# Side-chain choices in a nanobody against a bacterial exonuclease

A binder must strip water from the surface it covers and offer something in return. That is a demanding task on this exonuclease from Pseudomonadota, where the site mixes acidic, basic and hydrophobic side chains across helices and loops.

Target sequence: MSSLAAATPTAPPPAPSSAPHPAPPTILDIEASGFGLGSYPIEIGFVTSEGQPWCSLVRPERDWQHWDPQAAQVHGITREQLLRHGRSSGDIAALLNDRLGGQTVYSDAWAHDYAWLARLFDVAGCSPHFKLDNLRALLTDAQAARWHEVKRSVALRLGLQRHRASADARLLQQTYLAVQPGQRAAA

Starting nanobody: QVQLVETGGGLVQPGGSLRLSCTASGFTFQSYVMRWVRQAPGKGLEWLSGINDDGDIWTYADSVKGRFTISRDNAKNTLYLQMNSLQPDDTAVYFCAATHGSSIRALGGVDGIDYWGQGTQVTVSS

Structure prediction before any mutation:
Amino acid sequence: MSSLAAATPTAPPPAPSSAPHPAPPTILDIEASGFGLGSYPIEIGFVTSEGQPWCSLVRPERDWQHWDPQAAQVHGITREQLLRHGRSSGDIAALLNDRLGGQTVYSDAWAHDYAWLARLFDVAGCSPHFKLDNLRALLTDAQAARWHEVKRSVALRLGLQRHRASADARLLQQTYLAVQPGQRAAA
Amino acid sequence: QVQLVETGGGLVQPGGSLRLSCTASGFTFQSYVMRWVRQAPGKGLEWLSGINDDGDIWTYADSVKGRFTISRDNAKNTLYLQMNSLQPDDTAVYFCAATHGSSIRALGGVDGIDYWGQGTQVTVSS
Repeated sequence: MSSLAAATPTAPPPAPSSAPHPAPPTILDIEASGFGLGSYPIEIGFVTSEGQPWCSLVRPERDWQHWDPQAAQVHGITREQLLRHGRSSGDIAALLNDRLGGQTVYSDAWAHDYAWLARLFDVAGCSPHFKLDNLRALLTDAQAARWHEVKRSVALRLGLQRHRASADARLLQQTYLAVQPGQRAAA
Repeated sequence: QVQLVETGGGLVQPGGSLRLSCTASGFTFQSYVMRWVRQAPGKGLEWLSGINDDGDIWTYADSVKGRFTISRDNAKNTLYLQMNSLQPDDTAVYFCAATHGSSIRALGGVDGIDYWGQGTQVTVSS
């Protein structure tokens, strides 16, 4: 066993084809040093289909120096916190493959999160064993139109501060459930 | 039937100002993060600014920070870019762009765009 955090064993989710409601999607969320060229992941979080959250700060590589103060105002993380408390890219990549391997995992900013994951896995020297896909692909046009309104309602019910990757991932998962026909998100 | 239509471009002298508008139709504007992107003659796409779905979080590229101001009016389905202190190297076609969701991660860059406007020409010349 590696020094990586071991995942708590969970029962596999029910087969998606057997329920009138879709199984909750596994959601991944990434906070980054900022936008555009040279940005890098600083926090990665997910929530599984069973509702199990996880997140970790990412220790920046020596040459990862990009820092956008506007992004920092939103996420509230400092580079010193990353250096002090972040896990290495190798440890994070191994844990992600262990916990998410064989799954399709969803993100609401697919193109950006894909690029940040690729940067992390490149440094780690391995490939993802899971697929990252766009959460938008799970929505009908009608559900996408309602998304903003429902997400605000869910955020208020959950009392969430929108600053941590796992909390954001949970908000997205609960919003997905709440936009489904005849469903309400758990508070 | 999705449309993003930019207006407000034109010819302006150096140091001048322009206000661009981008009017959206065919989708629920308030469910989209919006960006401004430009393309100067013979160059690639340059991201300028982005604003989240609520309009309360925004960011700018360093090249325009302090001179340009992004805003949106969700009741009018319109995105704005106020451009001040324009210089000749601001000459470009300016595009608005939309990405579904509310993620602050989609405020930057030129990737992950669901809908593009047709663009409006801005020319800064004496």

Residues are numbered sequentially along each chain, without an antibody numbering scheme. All structures and outcomes here are computed, and none is confirmed by experiment. Each trial makes one mutation in the working design, the best binder so far.

## Trial 1: H100L

The H100L variant is predicted to bind far worse and is dropped. In the binder's CDR3, His100 rests against the target's Arg136, Ala144 and Trp147 and hydrogen-bonds to the Ala144 backbone. The variant cannot be placed reliably, but leucine plausibly suffers from having neither a flat ring nor a polar group.

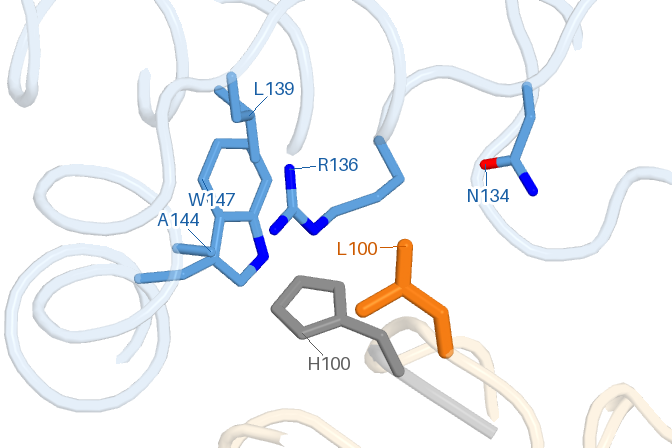
H100L near target Arg136, Ala144 and Trp147, with the old side chain gray, the new one orange and target residues blue. Only one of the repeated predictions is pictured each time, with dashes for its possible hydrogen bonds; the description keeps to bonds found in a majority of the models.

## Trial 2: D53T

Introducing D53T is expected to lower binding sharply, so Asp53 stays. This CDR2 residue lies against the target's His148. Threonine removes the charge and branches near the backbone, either of which could matter, though its modelled position is too uncertain to tell.

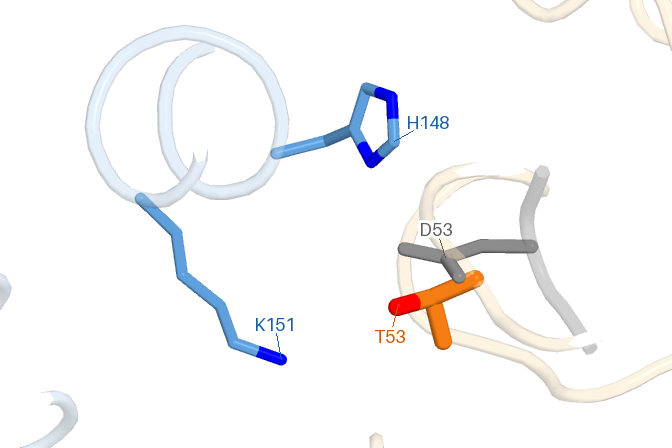
D53T beside target His148 and Lys151.

## Trial 3: T59N

Predicted binding stays about level with T59N, and the working design keeps Thr59. In CDR2, the threonine touches target Phe35 and hydrogen-bonds to Gln70. Asparagine touches both and bonds to target Asp68 instead, apparently an even exchange between small polar residues.

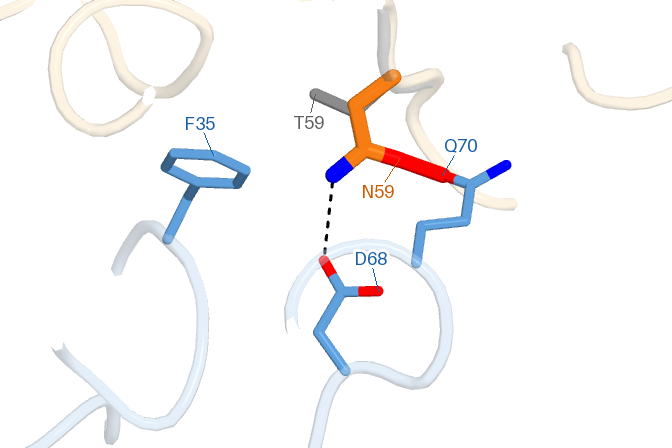
T59N with target Phe35, Asp68 and Gln70.

## Trial 4: S31F

The binder with S31F falls far below the working design in predicted binding and is set aside. Ser31, in CDR1, hydrogen-bonds to the backbone of target Ala145. No dependable arrangement emerges for phenylalanine, whose ring may be too bulky so close to the helix.

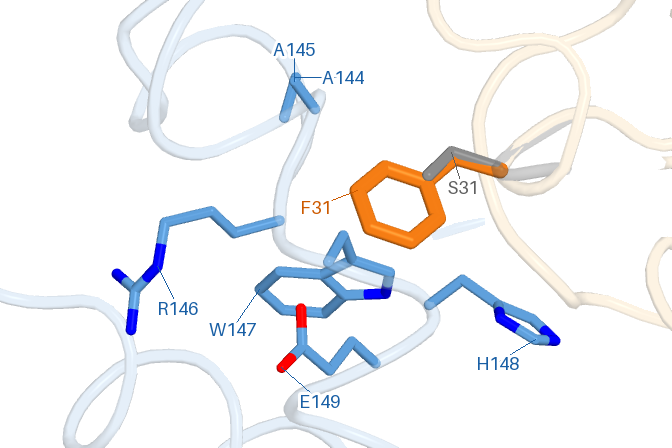
S31F laid onto the earlier design's pose, near target Ala145 and His148.

## Trial 5: D111Q

With D111Q, the binder is predicted to hold the target more tightly, and the mutation joins the working design. Asp111 in CDR3 only grazes target Ala111 and His112, whereas glutamine settles against both. Its extra reach probably helps, and a neutral amide is generally cheaper to bury than a carboxylate.

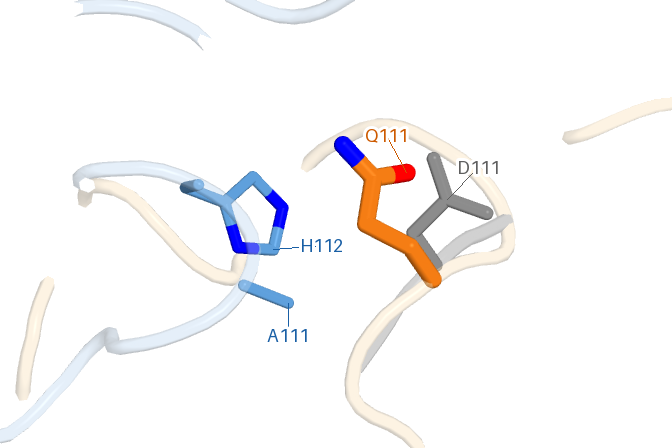
D111Q beside target Ala111 and His112.

## Trial 6: G112F

The G112F variant is discarded, with much weaker predicted binding. The binder's Gly112, in CDR3, makes only glancing contact with target Ala111. The phenylalanine complex is too uncertain to interpret, although a large, rigid ring may be hard to accommodate here.

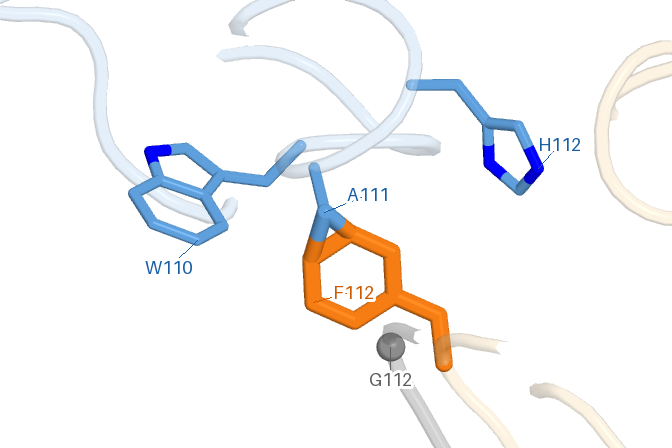
G112F near target Trp110, Ala111 and His112.

## Trial 7: R105A

Introducing R105A raises predicted binding, and alanine is carried forward. Arg105 in CDR3 forms salt bridges with target Asp29, Asp108 and Asp113. Alanine gives these up but keeps the backbone hydrogen bond to target His112 and nestles against His112 and Trp116. Meanwhile, the binder's Ser102 and Ser103 gain backbone hydrogen bonds to target Asp108.

Salt bridges must repay the cost of taking charges out of water. These may not, or the smaller residue may simply let the loop sit better.

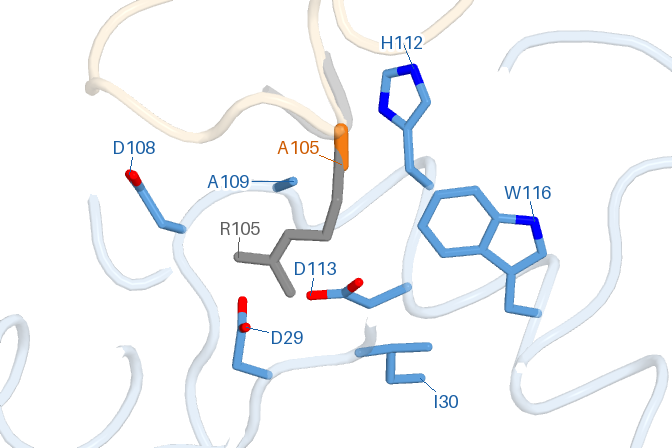
R105A among target Asp29, Asp108, His112, Asp113 and Trp116.

## Trial 8: D54W

Computed binding goes down steeply with D54W, so Asp54 remains. This CDR2 aspartate hydrogen-bonds to target His148 and pairs with the positive charge of Arg152. Tryptophan yields no trustworthy placement, and it likely substitutes awkward bulk for a well-matched acid.

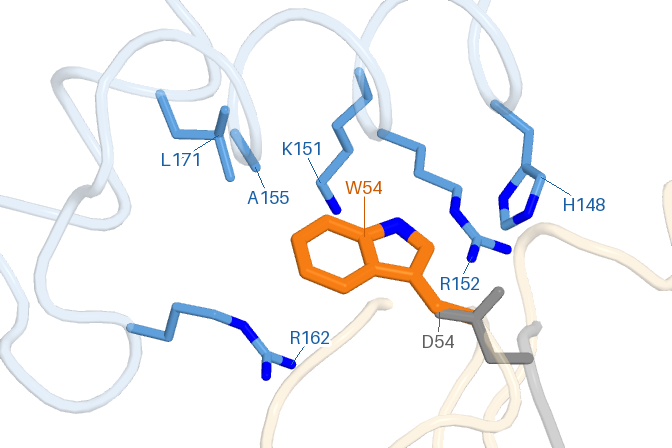
D54W near target His148, Lys151 and Arg152.

## Trial 9: I57N

The binder with I57N is predicted to trail the working design by a wide margin and is not kept. Ile57 in CDR2 makes a hydrophobic contact with target Val74. The variant's geometry is unresolved, but a polar amide is presumably a poor partner for valine.

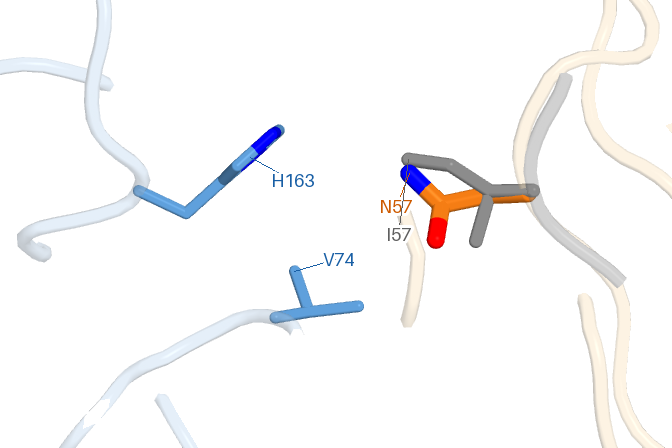
I57N laid onto the earlier design's pose, with target Val74 and His163.

## Trial 10: R35Q

With R35Q, the binder is expected to bind far less well, and Arg35 is retained. This CDR1 residue scarcely reaches target His112, and the variant has no reliable docked structure. The contacts do not explain so large a loss.

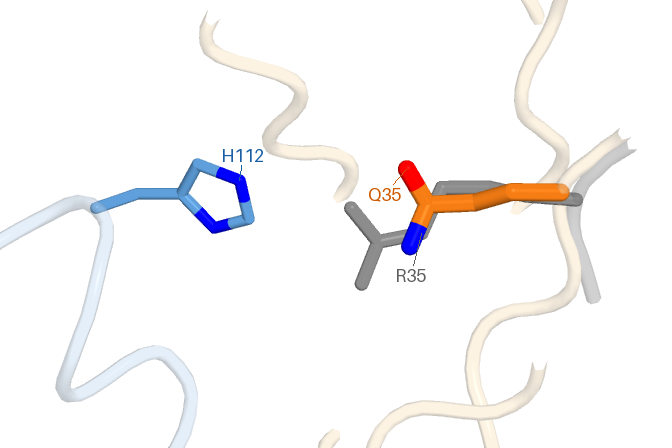
R35Q near target His112.

## Trial 11: G112Q

The G112Q variant brings no clear predicted gain or loss, so glycine stays. Where the binder's Gly112 merely brushes target Ala111, glutamine hydrogen-bonds to the backbones of target Asp108, Trp110 and Ala111 and lies along Ala109 through Ala111. Those contacts may only offset the cost of dehydrating and ordering it. Since glutamine is tolerated, phenylalanine's problem is unlikely to be a strict need for glycine.

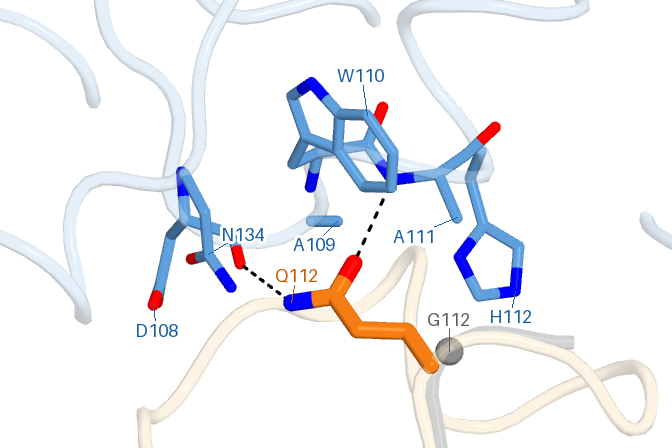
G112Q alongside target Asp108, Ala109, Trp110 and Ala111.

## Trial 12: A106G

Introducing A106G greatly lowers modelled binding, and the mutation is rejected. Ala106 in CDR3 lightly touches target His112. With glycine the binder shifts, and the residue skims target Phe35 instead. Such slight contacts explain little, but added flexibility could unsettle the loop.

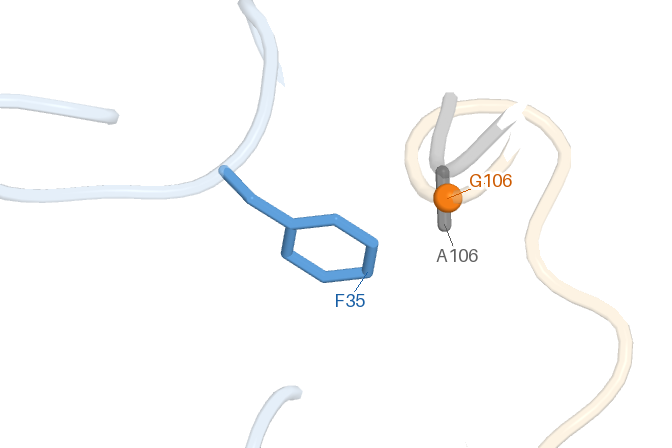
A106G near target Phe35, with the old binder laid onto the new pose.

## Trial 13: S102D

Predicted binding drops heavily with S102D, leaving Ser102 in place. This CDR3 serine hydrogen-bonds to target Lys151 and, through its backbone, to Asp108. Aspartate makes a salt bridge with Lys151 but brings its negative charge close to Asp108.

Elsewhere, binder Asp53 gains a hydrogen bond to target His148. However, binder Ser31 loses its bonds to the target backbone at Ala145 and His148, and binder Ser103 loses its bond to Asp108. Repulsion and these losses seem to outweigh the gains.

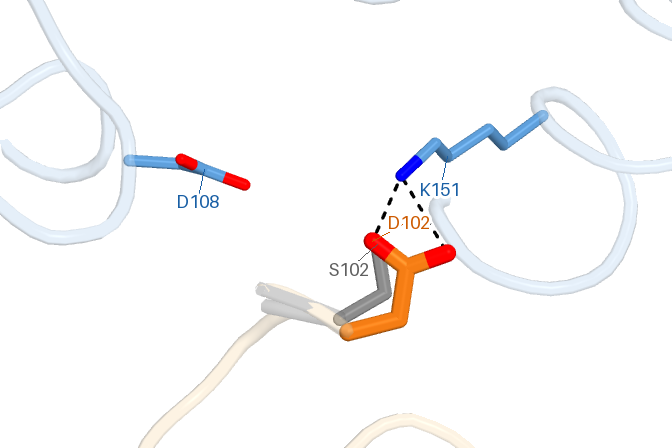
S102D with target Asp108 and Lys151.

## Trial 14: G108A

The binder with G108A badly underperforms the working design in the prediction and is dropped. Gly108 in CDR3 hydrogen-bonds through its backbone to target His112. The variant cannot be positioned with confidence, and an added methyl group may crowd the interface or disfavor the loop's shape.

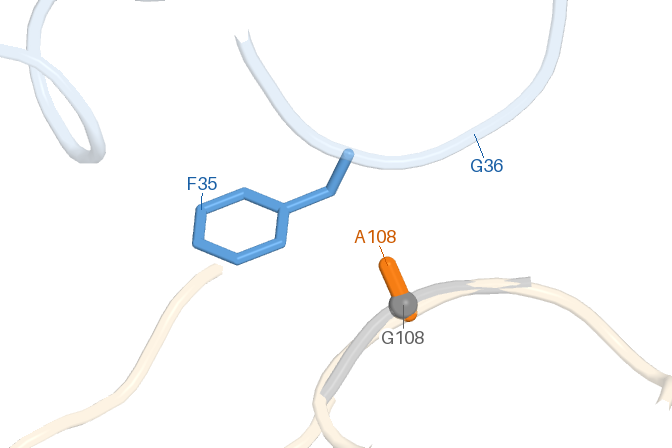
G108A laid onto the earlier design's pose, near target Phe35 and Gly36.

## Trial 15: H100W

With H100W, the binder is predicted to bind more strongly, and tryptophan enters the working design. It preserves histidine's contacts with target Arg136, Ala144 and Trp147, including the bond to the Ala144 backbone, and also reaches Leu139. The gain comes despite lost hydrogen bonds from binder Ser31 to target His148, and from binder Ser102 and Ser103 to target Asp108.

Histidine and tryptophan share an aromatic ring bearing an NH group, which leucine lacks. This patch appears to favor that chemistry, with the larger ring covering more of it.

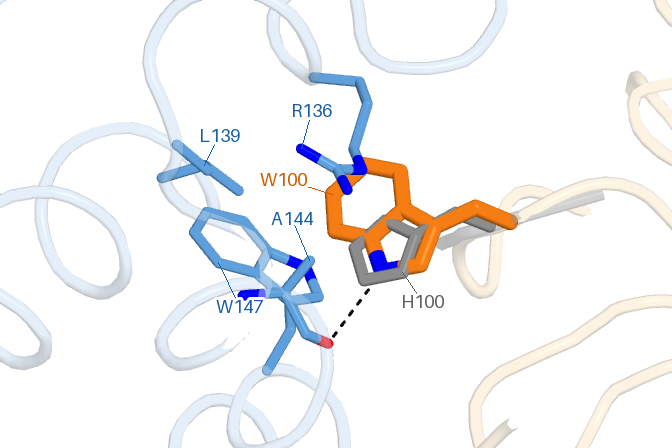
H100W among target Arg136, Leu139, Ala144 and Trp147.

## Trial 16: S103N

The S103N variant is predicted to bind about as well as the working design and is not adopted. Ser103 in CDR3 sits at the fringe of target Asp108 and Ala109. Asparagine presses against both and hydrogen-bonds to target Asp29 and Asp108, perhaps merely replacing bonds to water.

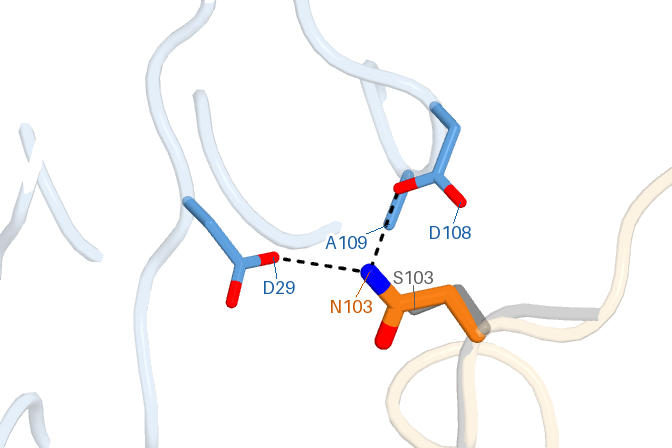
S103N with target Asp29, Asp108 and Ala109.

## The resulting design

The best design combines D111Q, R105A and H100W. It has a confidently modelled interface and is predicted to bind far better than the starting nanobody.

Final sequence: QVQLVETGGGLVQPGGSLRLSCTASGFTFQSYVMRWVRQAPGKGLEWLSGINDDGDIWTYADSVKGRFTISRDNAKNTLYLQMNSLQPDDTAVYFCAATWGSSIAALGGVQGIDYWGQGTQVTVSS

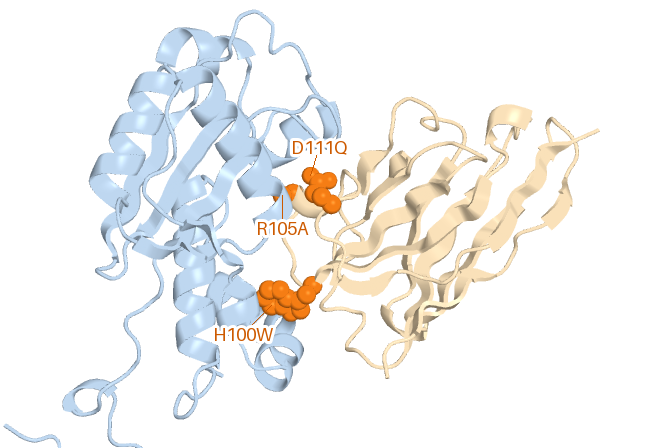
The final complex, with the target pale blue, the binder pale orange and the side chains changed by D111Q, R105A and H100W as orange spheres.

## What this target wants from a binder

In the binder's CDR3, the predictions favor a large aromatic residue at 100 against target Leu139 and Trp147, a small one at 105 beside target His112 and Trp116, and a neutral amide at 111. They also favor keeping Ser102 facing target Lys151, along with Ala106 and Gly108. Binder Ile104 and Leu107 cover target Phe35, though neither is varied here.

In the other loops, they favor a small polar residue at 31, aspartates at 53 and 54 near target His148, a hydrophobic residue at 57 against target Val74, and the binder's existing Arg35. Positions 59, 103 and 112 tolerate amides without clear benefit.

The predictions argue against bulky rings at 31, 54 and 112, leucine at 100, and a negative charge at 102 beside target Asp108. Extra hydrogen bonds and salt bridges do not by themselves improve predicted binding at this site.